# Mutations in a minibinder against a peptidase C39 domain-containing protein

The target was a peptidase C39 domain-containing protein from an Acidobacteriota bacterium.

Target sequence: MTNTVKPSKPPFIKQETPDSCVPACLRMIFAGYGLSVSERELRELCDCTFMGTDALQTVRVAHQYGFLNSAKHTLTINELSAIVSDGNLPIAFLELSLVNGGYAPHAVIVLDVTPFSIAVIDPDVGERLIPREAFLVAWKWRHNLAILVLP

Starting binder sequence: MRIADALFGNYSKEQRAKLLEYHEELGDEQIDKYLAYLRVGLFQNKEAGRLFLQAIIEGDEEKFEELVEKYEKDPEFRRLVEEALRRMARQ

Predicted complex (target, then binder):
Amino acid sequence: MTNTVKPSKPPFIKQETPDSCVPACLRMIFAGYGLSVSERELRELCDCTFMGTDALQTVRVAHQYGFLNSAKHTLTINELSAIVSDGNLPIAFLELSLVNGGYAPHAVIVLDVTPFSIAVIDPDVGERLIPREAFLVAWKWRHNLAILVLP
Amino acid sequence: MRIADALFGNYSKEQRAKLLEYHEELGDEQIDKYLAYLRVGLFQNKEAGRLFLQAIIEGDEEKFEELVEKYEKDPEFRRLVEEALRRMARQ
Repeated sequence: MTNTVKPSKPPFIKQETPDSCVPACLRMIFAGYGLSVSERELRELCDCTFMGTDALQTVRVAHQYGFLNSAKHTLTINELSAIVSDGNLPIAFLELSLVNGGYAPHAVIVLDVTPFSIAVIDPDVGERLIPREAFLVAWKWRHNLAILVLP
Repeated sequence: MRIADALFGNYSKEQRAKLLEYHEELGDEQIDKYLAYLRVGLFQNKEAGRLFLQAIIEGDEEKFEELVEKYEKDPEFRRLVEEALRRMARQ
């Protein structure tokens, strides 16, 4: 295994704009690795729009900060669970607009996967639980996309 | 707001079952098409966004295409959809 360093659980740091969920997730994960970066800097690098920040750009930004083993993945829920159980903090991309029409595309840090729920840090509201089936629907509409930030 | 409340709090048990069943059958290309129109509608025109959302949730493909034809008469709407699709293809 080429990477054995694991992050500490990050502090909650709220996203500063409606479109900055991805920069906020990166900021929190970087903090879990002991690196402090402002959201403003990350927003500039992530090129945030009403469509959010795409996965490829997210990975490129992580690489710029020295997380050279970072990559995007299409995962099953079992693979996501294994990643979290191994001590990592994946970013999952979720589609929330299907429910009430008012939410932008969203991203969350995954903390735990259980048979009934997914524990996340939501950059807008903090730690929360998402019913498993609701998570799976929202995640499928983003193609089961996850980013793993690794040194 | 909890994602559970957002996804399921506003729908009946029957609607949620249909949404889950319908989503299992959709391919990635159709999902991306639905999302491009939905998000551009929500961004530019709240009524269009609401109508696209309803058609998508109900699985009403005929209504969805009717809405596409209606709102694509606006060249700016068309341009934004094309950009949304290009961004989705890069992921």

All structures and binding effects reported here came from computation, not from experiment.

## 1. L42I

L42I left the binder a weaker one in the prediction, and the starting design remained the incumbent. L42, in the binder's third helix, had rested against target S97 and G101. The mutant could not be placed reliably on the target, so its contacts were unknown. Isoleucine matches leucine in size but branches next to the backbone, which may have suited this helical site less well.

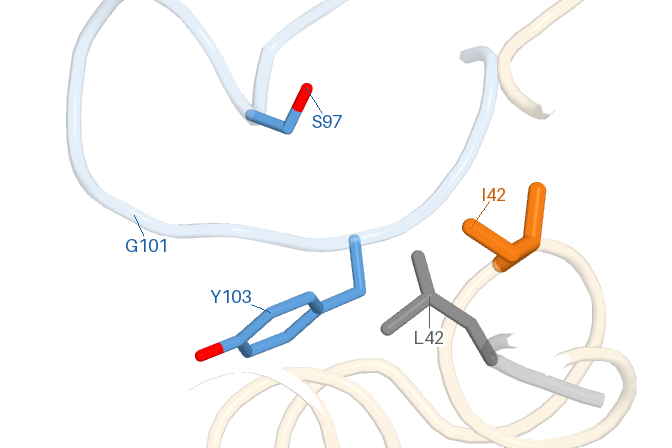
L42I near target S97, G101 and Y103, with the old side chain in gray, the new one in orange and target residues in blue. Dashes in these pictures mark polar contacts in a single prediction; the text follows the consensus of the predictions, so the two can differ.

## 2. R39K

Were the binder to take on R39K, the expected result would be a loss of binding. R39, also in helix 3, had formed a salt bridge with target E95 and lain against target M51 and P105, despite the like charge of target R142 nearby. The mutant had no dependable bound structure and was discarded. Lysine kept the positive charge, which suggested that arginine's reach or its flat guanidinium group mattered as well.

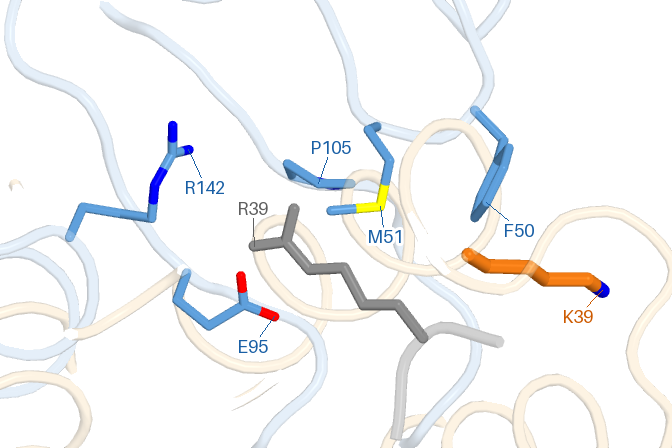
R39K, overlaid on the earlier pose, with target F50, M51, E95, P105 and R142.

## 3. D32R

Given D32R, the model expected diminished binding, and the incumbent stood. D32 in helix 3 had made a hydrogen bond with target H143, whereas the mutant's position on the target was uncertain. Replacing a short hydrogen-bond acceptor with a long, positively charged donor probably removed a suitable partner for the histidine.

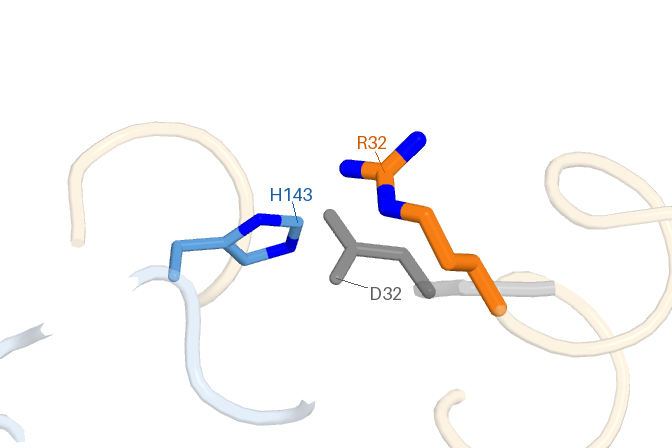
D32R beside target H143.

## 4. R2F

Following R2F, predicted binding to the target was essentially unaltered, and the mutation was not kept. Neither arginine nor phenylalanine at this position in helix 1 made lasting contact with the target, so the new aromatic ring apparently had nothing to add.

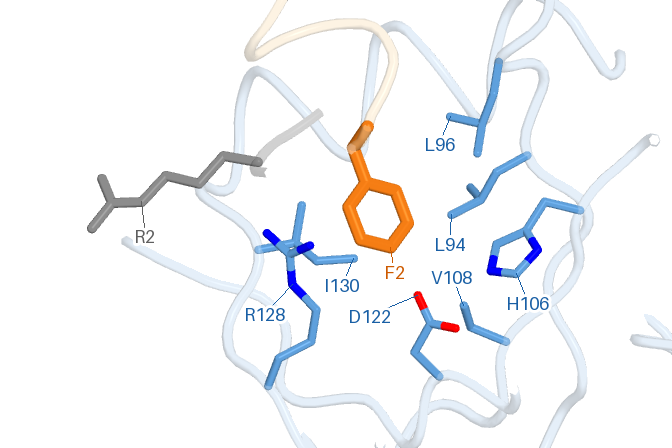
R2F, with the old binder overlaid on the new pose, shown with target residues including L94, L96, R128 and I130.

## 5. M88L

M88L greatly improved the predicted affinity, and this mutant became the incumbent. Both side chains at this site in helix 6 lay against target M51. Leucine is less flexible than methionine and may have given the same hydrophobic contact at a lower cost in ordering. The contacts did not explain the size of the gain, however. Elsewhere, binder Y11 lost its hydrogen bond to the backbone of target L98, while binder L38 and L42 lost packing against target S97 and G101, respectively.

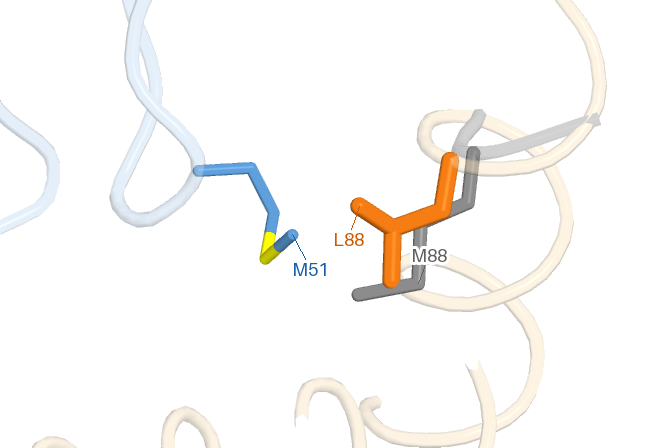
M88L beside target M51.

## 6. L7A+Y11F

For L7A+Y11F, the computed call was that binding went up, and both mutations were carried forward. In helix 1, L7 had only grazed target V99, N100 and R128, and alanine still brushed V99 and N100. In the following loop, Y11 had touched target V99, while phenylalanine reached both L98 and V99. The tyrosine hydrogen bond was already absent in the incumbent, so a ring without the hydroxyl plausibly suited this nonpolar patch. The separate contributions of the mutations were not resolved.

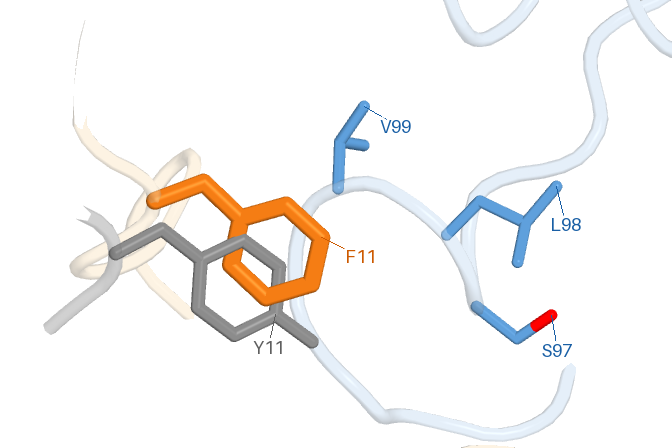
Y11F with target S97, L98 and V99.

## 7. E24D+L35V

E24D+L35V produced a weaker predicted binder and was dropped. Position 24 in helix 2 kept its salt bridge to target K140. In helix 3, L35 had spanned target E95 and W141, but the shorter valine reached only E95. Binder L19 and Y22 also lost contact with target W141, although binder I31 gained it and binder L38 settled against target S97 and L98. Poorer coverage of the tryptophan was a plausible cause, but neither mutation was tested alone.

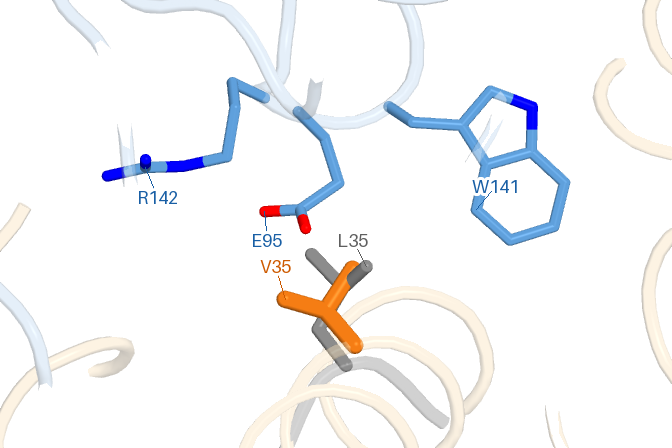
L35V with target E95, W141 and R142.

## 8. L53Y+Q91M

With L53Y+Q91M, the modelled result was a large loss of binding, and the incumbent was retained. L53 in helix 4 had contacted target L98 and G101. The binder's terminal Q91 had lain against target D54 and L145, with hydrogen bonds to target R142 and, through its own backbone, to target K72. No trustworthy complex emerged for the mutant. Tyrosine may have been too bulky, and methionine lacks glutamine's hydrogen-bonding amide, so either could have been responsible.

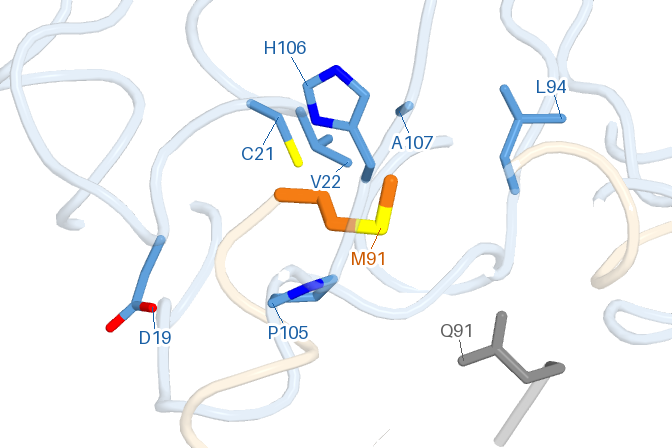
Q91M, overlaid on the earlier pose, shown with target residues including D19, C21, P105 and H106.

## 9. L38V

Given L38V, the model expected sharply diminished binding, and the mutation was rejected. L38 in helix 3 had made light contact with target E95, S97 and L98, of which valine retained only S97. Binder F8 lost contact with target P131. New salt bridges, from binder D5 to target R128 and binder R16 to target E133, evidently did not compensate, nor did binder I31 meeting target W141. The drop was large for such light contacts, suggesting that leucine also supported the helix or its seating on the target.

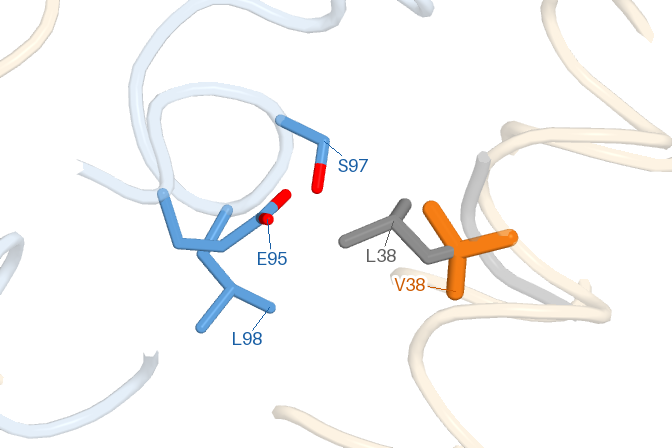
L38V with target E95, S97 and L98.

## 10. E24D+D28P

Following E24D+D28P, predicted binding was reduced, and neither mutation was kept. The salt bridge from position 24 to target K140 again survived. D28, early in helix 3, had leaned on target H143, which proline only skimmed. Binder L19 and L38 gained contacts with target W141 and S97, respectively. Proline's rigid ring may have loosened the fit around the histidine, although an effect of E24D could not be excluded.

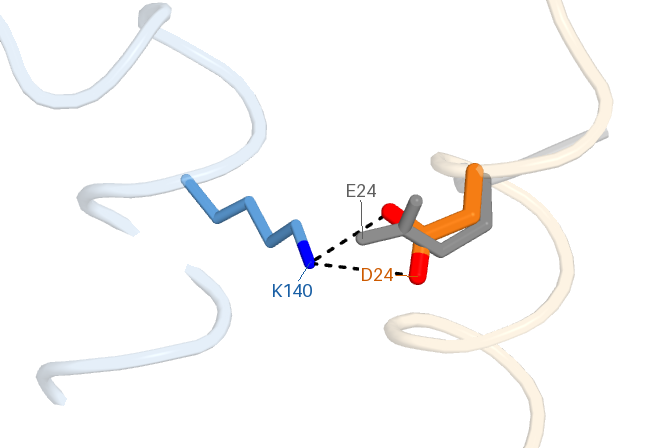
E24D beside target K140.

## 11. L35V+L80K

Predicted affinity was severely compromised by L35V+L80K, so the incumbent stayed. L35 had contacted target E95 and W141, and L80 in helix 6 had rested on target F50. The mutant could not be positioned with confidence. It shortened one hydrophobic side chain and put a charge in place of another, which probably weakened packing against both aromatic residues, though the effects were not separable.

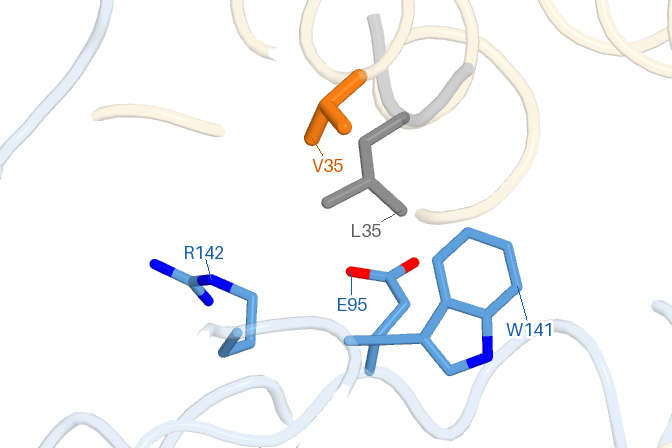
L35V with target E95, W141 and R142.

## 12. Q15R+L80K

The computed call for Q15R+L80K was a steep fall in binding, and the pair was discarded. Q15 in helix 2 had no persistent target contact, whereas L80 had the hydrophobic contact with target F50. The mutant's binding mode was unresolved. Both mutants containing L80K fared much worse than the incumbent, making the lysine the likelier cause, although it was never isolated.

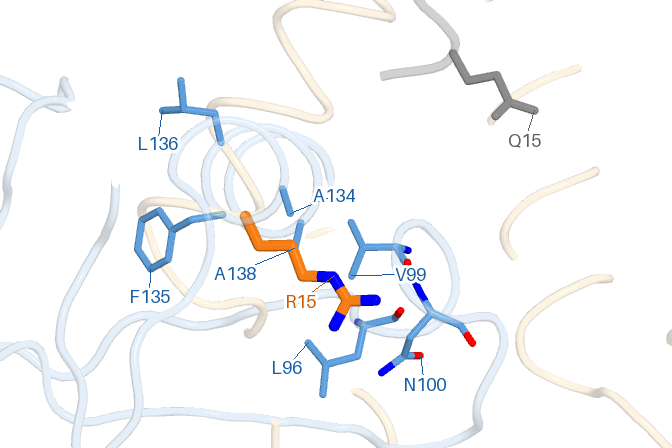
Q15R, overlaid on the earlier pose, shown with target residues including L96, V99, N100 and A134.

## 13. L35Y

L35Y left the binder much weaker in the prediction and was not adopted. Like leucine, tyrosine contacted target E95, but it gave up target W141 for target M51 and R142, forming a hydrogen bond with the latter. Binder R39 gained a hydrogen bond to the backbone of target Y103 and contact with target A104, and binder I31 reached target W141. However, binder L19 and Y22 lost that tryptophan, and binder F8 lost target R128. Both smaller and larger replacements for L35 had now come away from W141, suggesting that leucine's fit there mattered more than added polar bonds.

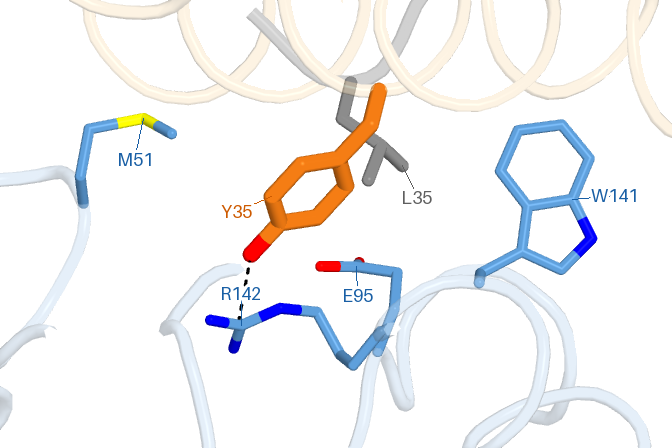
L35Y with target M51, E95, W141 and R142.

## 14. S12T+D28P

Were the binder to carry S12T+D28P, a major loss of binding would be expected, so the incumbent was unchanged. S12 lay in a loop without regular target contact, while D28 had touched target H143. The mutant gave no reliable complex. Proline was again a suspect, but the loss exceeded that with E24D+D28P, so the accompanying mutation apparently mattered too.

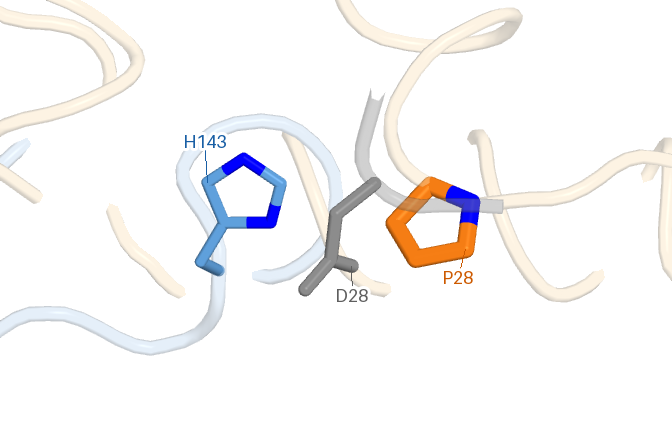
D28P, overlaid on the earlier pose, beside target H143.

## 15. Q44M

Given Q44M, the model anticipated diminished binding, and the mutation was set aside. Neither glutamine nor methionine at this helix 3 position contacted the target consistently. The contacts offered no explanation, though an indirect effect on the binder's own structure was possible.

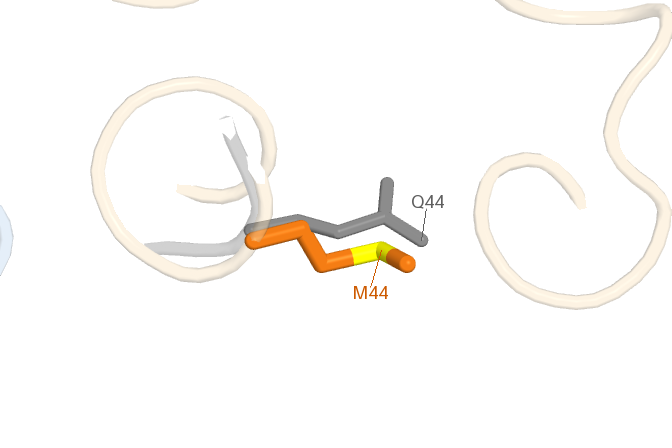
Q44M, with no target residue close enough to be drawn.

## 16. A7L+F8L

Following A7L+F8L, modelled binding was greatly reduced, and the incumbent held. In helix 1, A7 had only brushed target V99 and N100, but F8 had covered a broad patch formed by target L96, V99, R128, I130, P131 and A134. The mutant had no credible placement. Earlier incumbents had tolerated leucine at position 7, so loss of the large ring at position 8 was the more likely cause, though F8L was not tested alone.

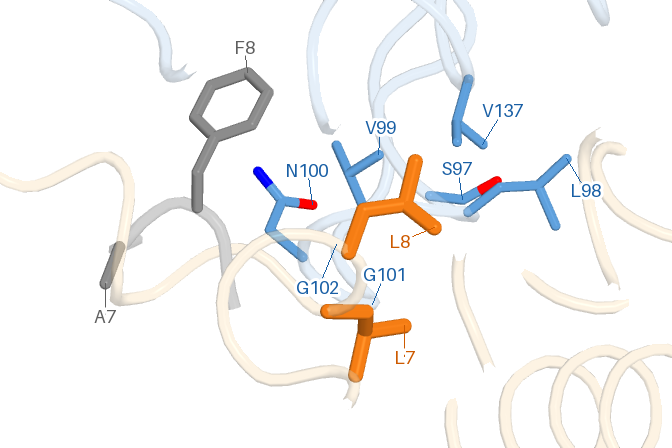
A7L+F8L, overlaid on the earlier pose, shown with target residues including L98, V99, N100 and V137.

## 17. Y22V

Y22V improved the predicted affinity and gave a new incumbent. Both tyrosine and valine at this helix 2 position lay against target W141. Binder L19 gained packing against the same tryptophan, while binder L26 lost it. Binder F11 shifted from target L98 to target A134 and V137. The smaller side chain may have let this end of the binder settle more snugly onto the hydrophobic surface.

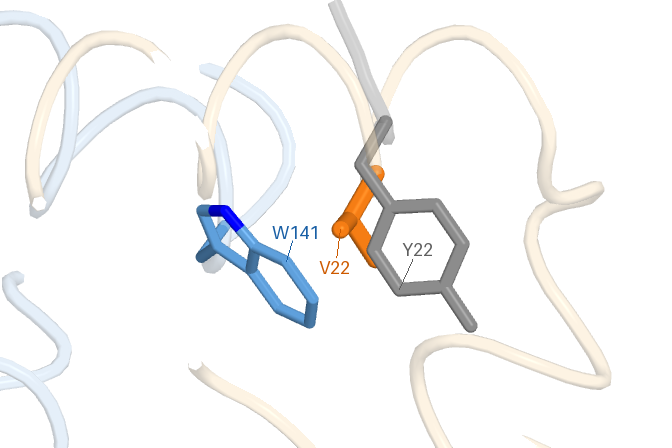
Y22V beside target W141.

## 18. D28P+L35V

For D28P+L35V, the computed call was that binding went far down, and the incumbent was kept. D28 had contacted target H143, and L35 had contacted target E95 and W141. The mutant's pose could not be established. Disturbing both sites in helix 3 probably undermined the fit around W141 and H143. Every mutant containing either mutation had been predicted to bind less well, but neither mutation had appeared alone.

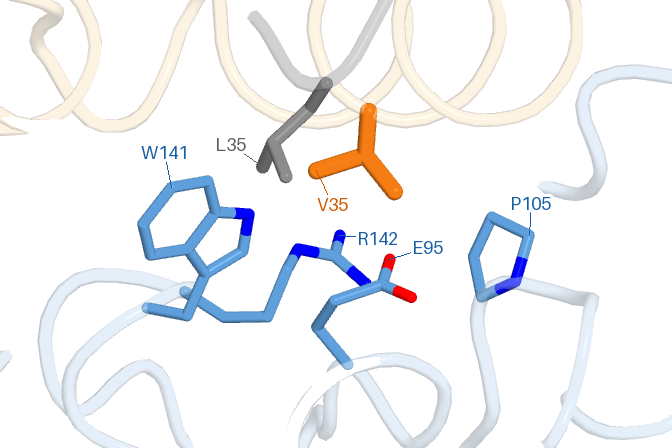
L35V with target E95, P105, W141 and R142.

## Final design and target preferences

The best design carried L7A+Y11F+Y22V+M88L. It was predicted to bind far better than the starting design, with a confidently modelled interface.

Final binder sequence: MRIADAAFGNFSKEQRAKLLEVHEELGDEQIDKYLAYLRVGLFQNKEAGRLFLQAIIEGDEEKFEELVEKYEKDPEFRRLVEEALRRLARQ

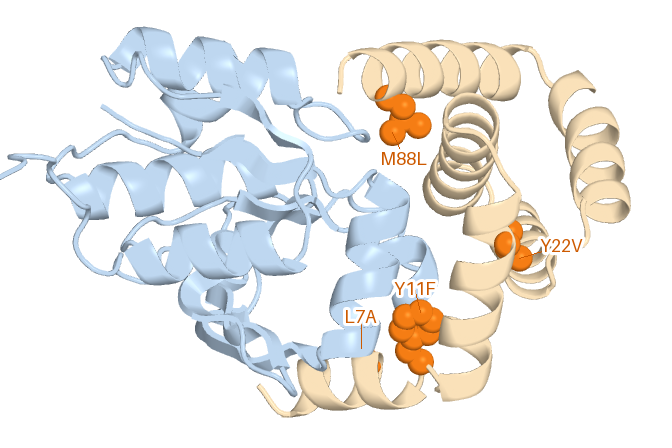
The final complex, with the target in pale blue, the binder in pale orange and side chains that differ from the start as orange spheres.

The predictions favored well-fitted nonpolar side chains over the target's hydrophobic patches. Target W141 was surrounded by binder L19, V22, H23, I31, Y34, L35 and I56, with valine preferred to tyrosine at position 22 and leucine the best residue tried at 35. The patch around target V99, A134 and V137 was served by the aromatic rings of binder F8 and F11, with alanine sufficient at position 7. Near target S97, L98 and G101, leucine was favored at binder positions 38 and 42 and was retained at 53. Target F50 and M51 took nonpolar partners in binder V40, F43, L80, A84 and L88, where leucine at 88 gave the largest predicted gain.

Among polar contacts, the predictions favored arginine at binder position 39 for target E95 and aspartate at 32 for target H143. The final model also paired binder R87 and R90 with target D47 and D54, contacts that were not tested, and binder Q91 with target K72 and R142.

The predictions argued against β-branched replacements for the helix 3 leucines and against tyrosine at position 35. Less certainly, because these appeared only in pairs, they disfavored proline at 28, lysine at 80, aspartate at 24, a smaller side chain at 8, and tyrosine at 53 with methionine at 91. Adding hydrophobic side chains at positions without target contact brought no predicted benefit.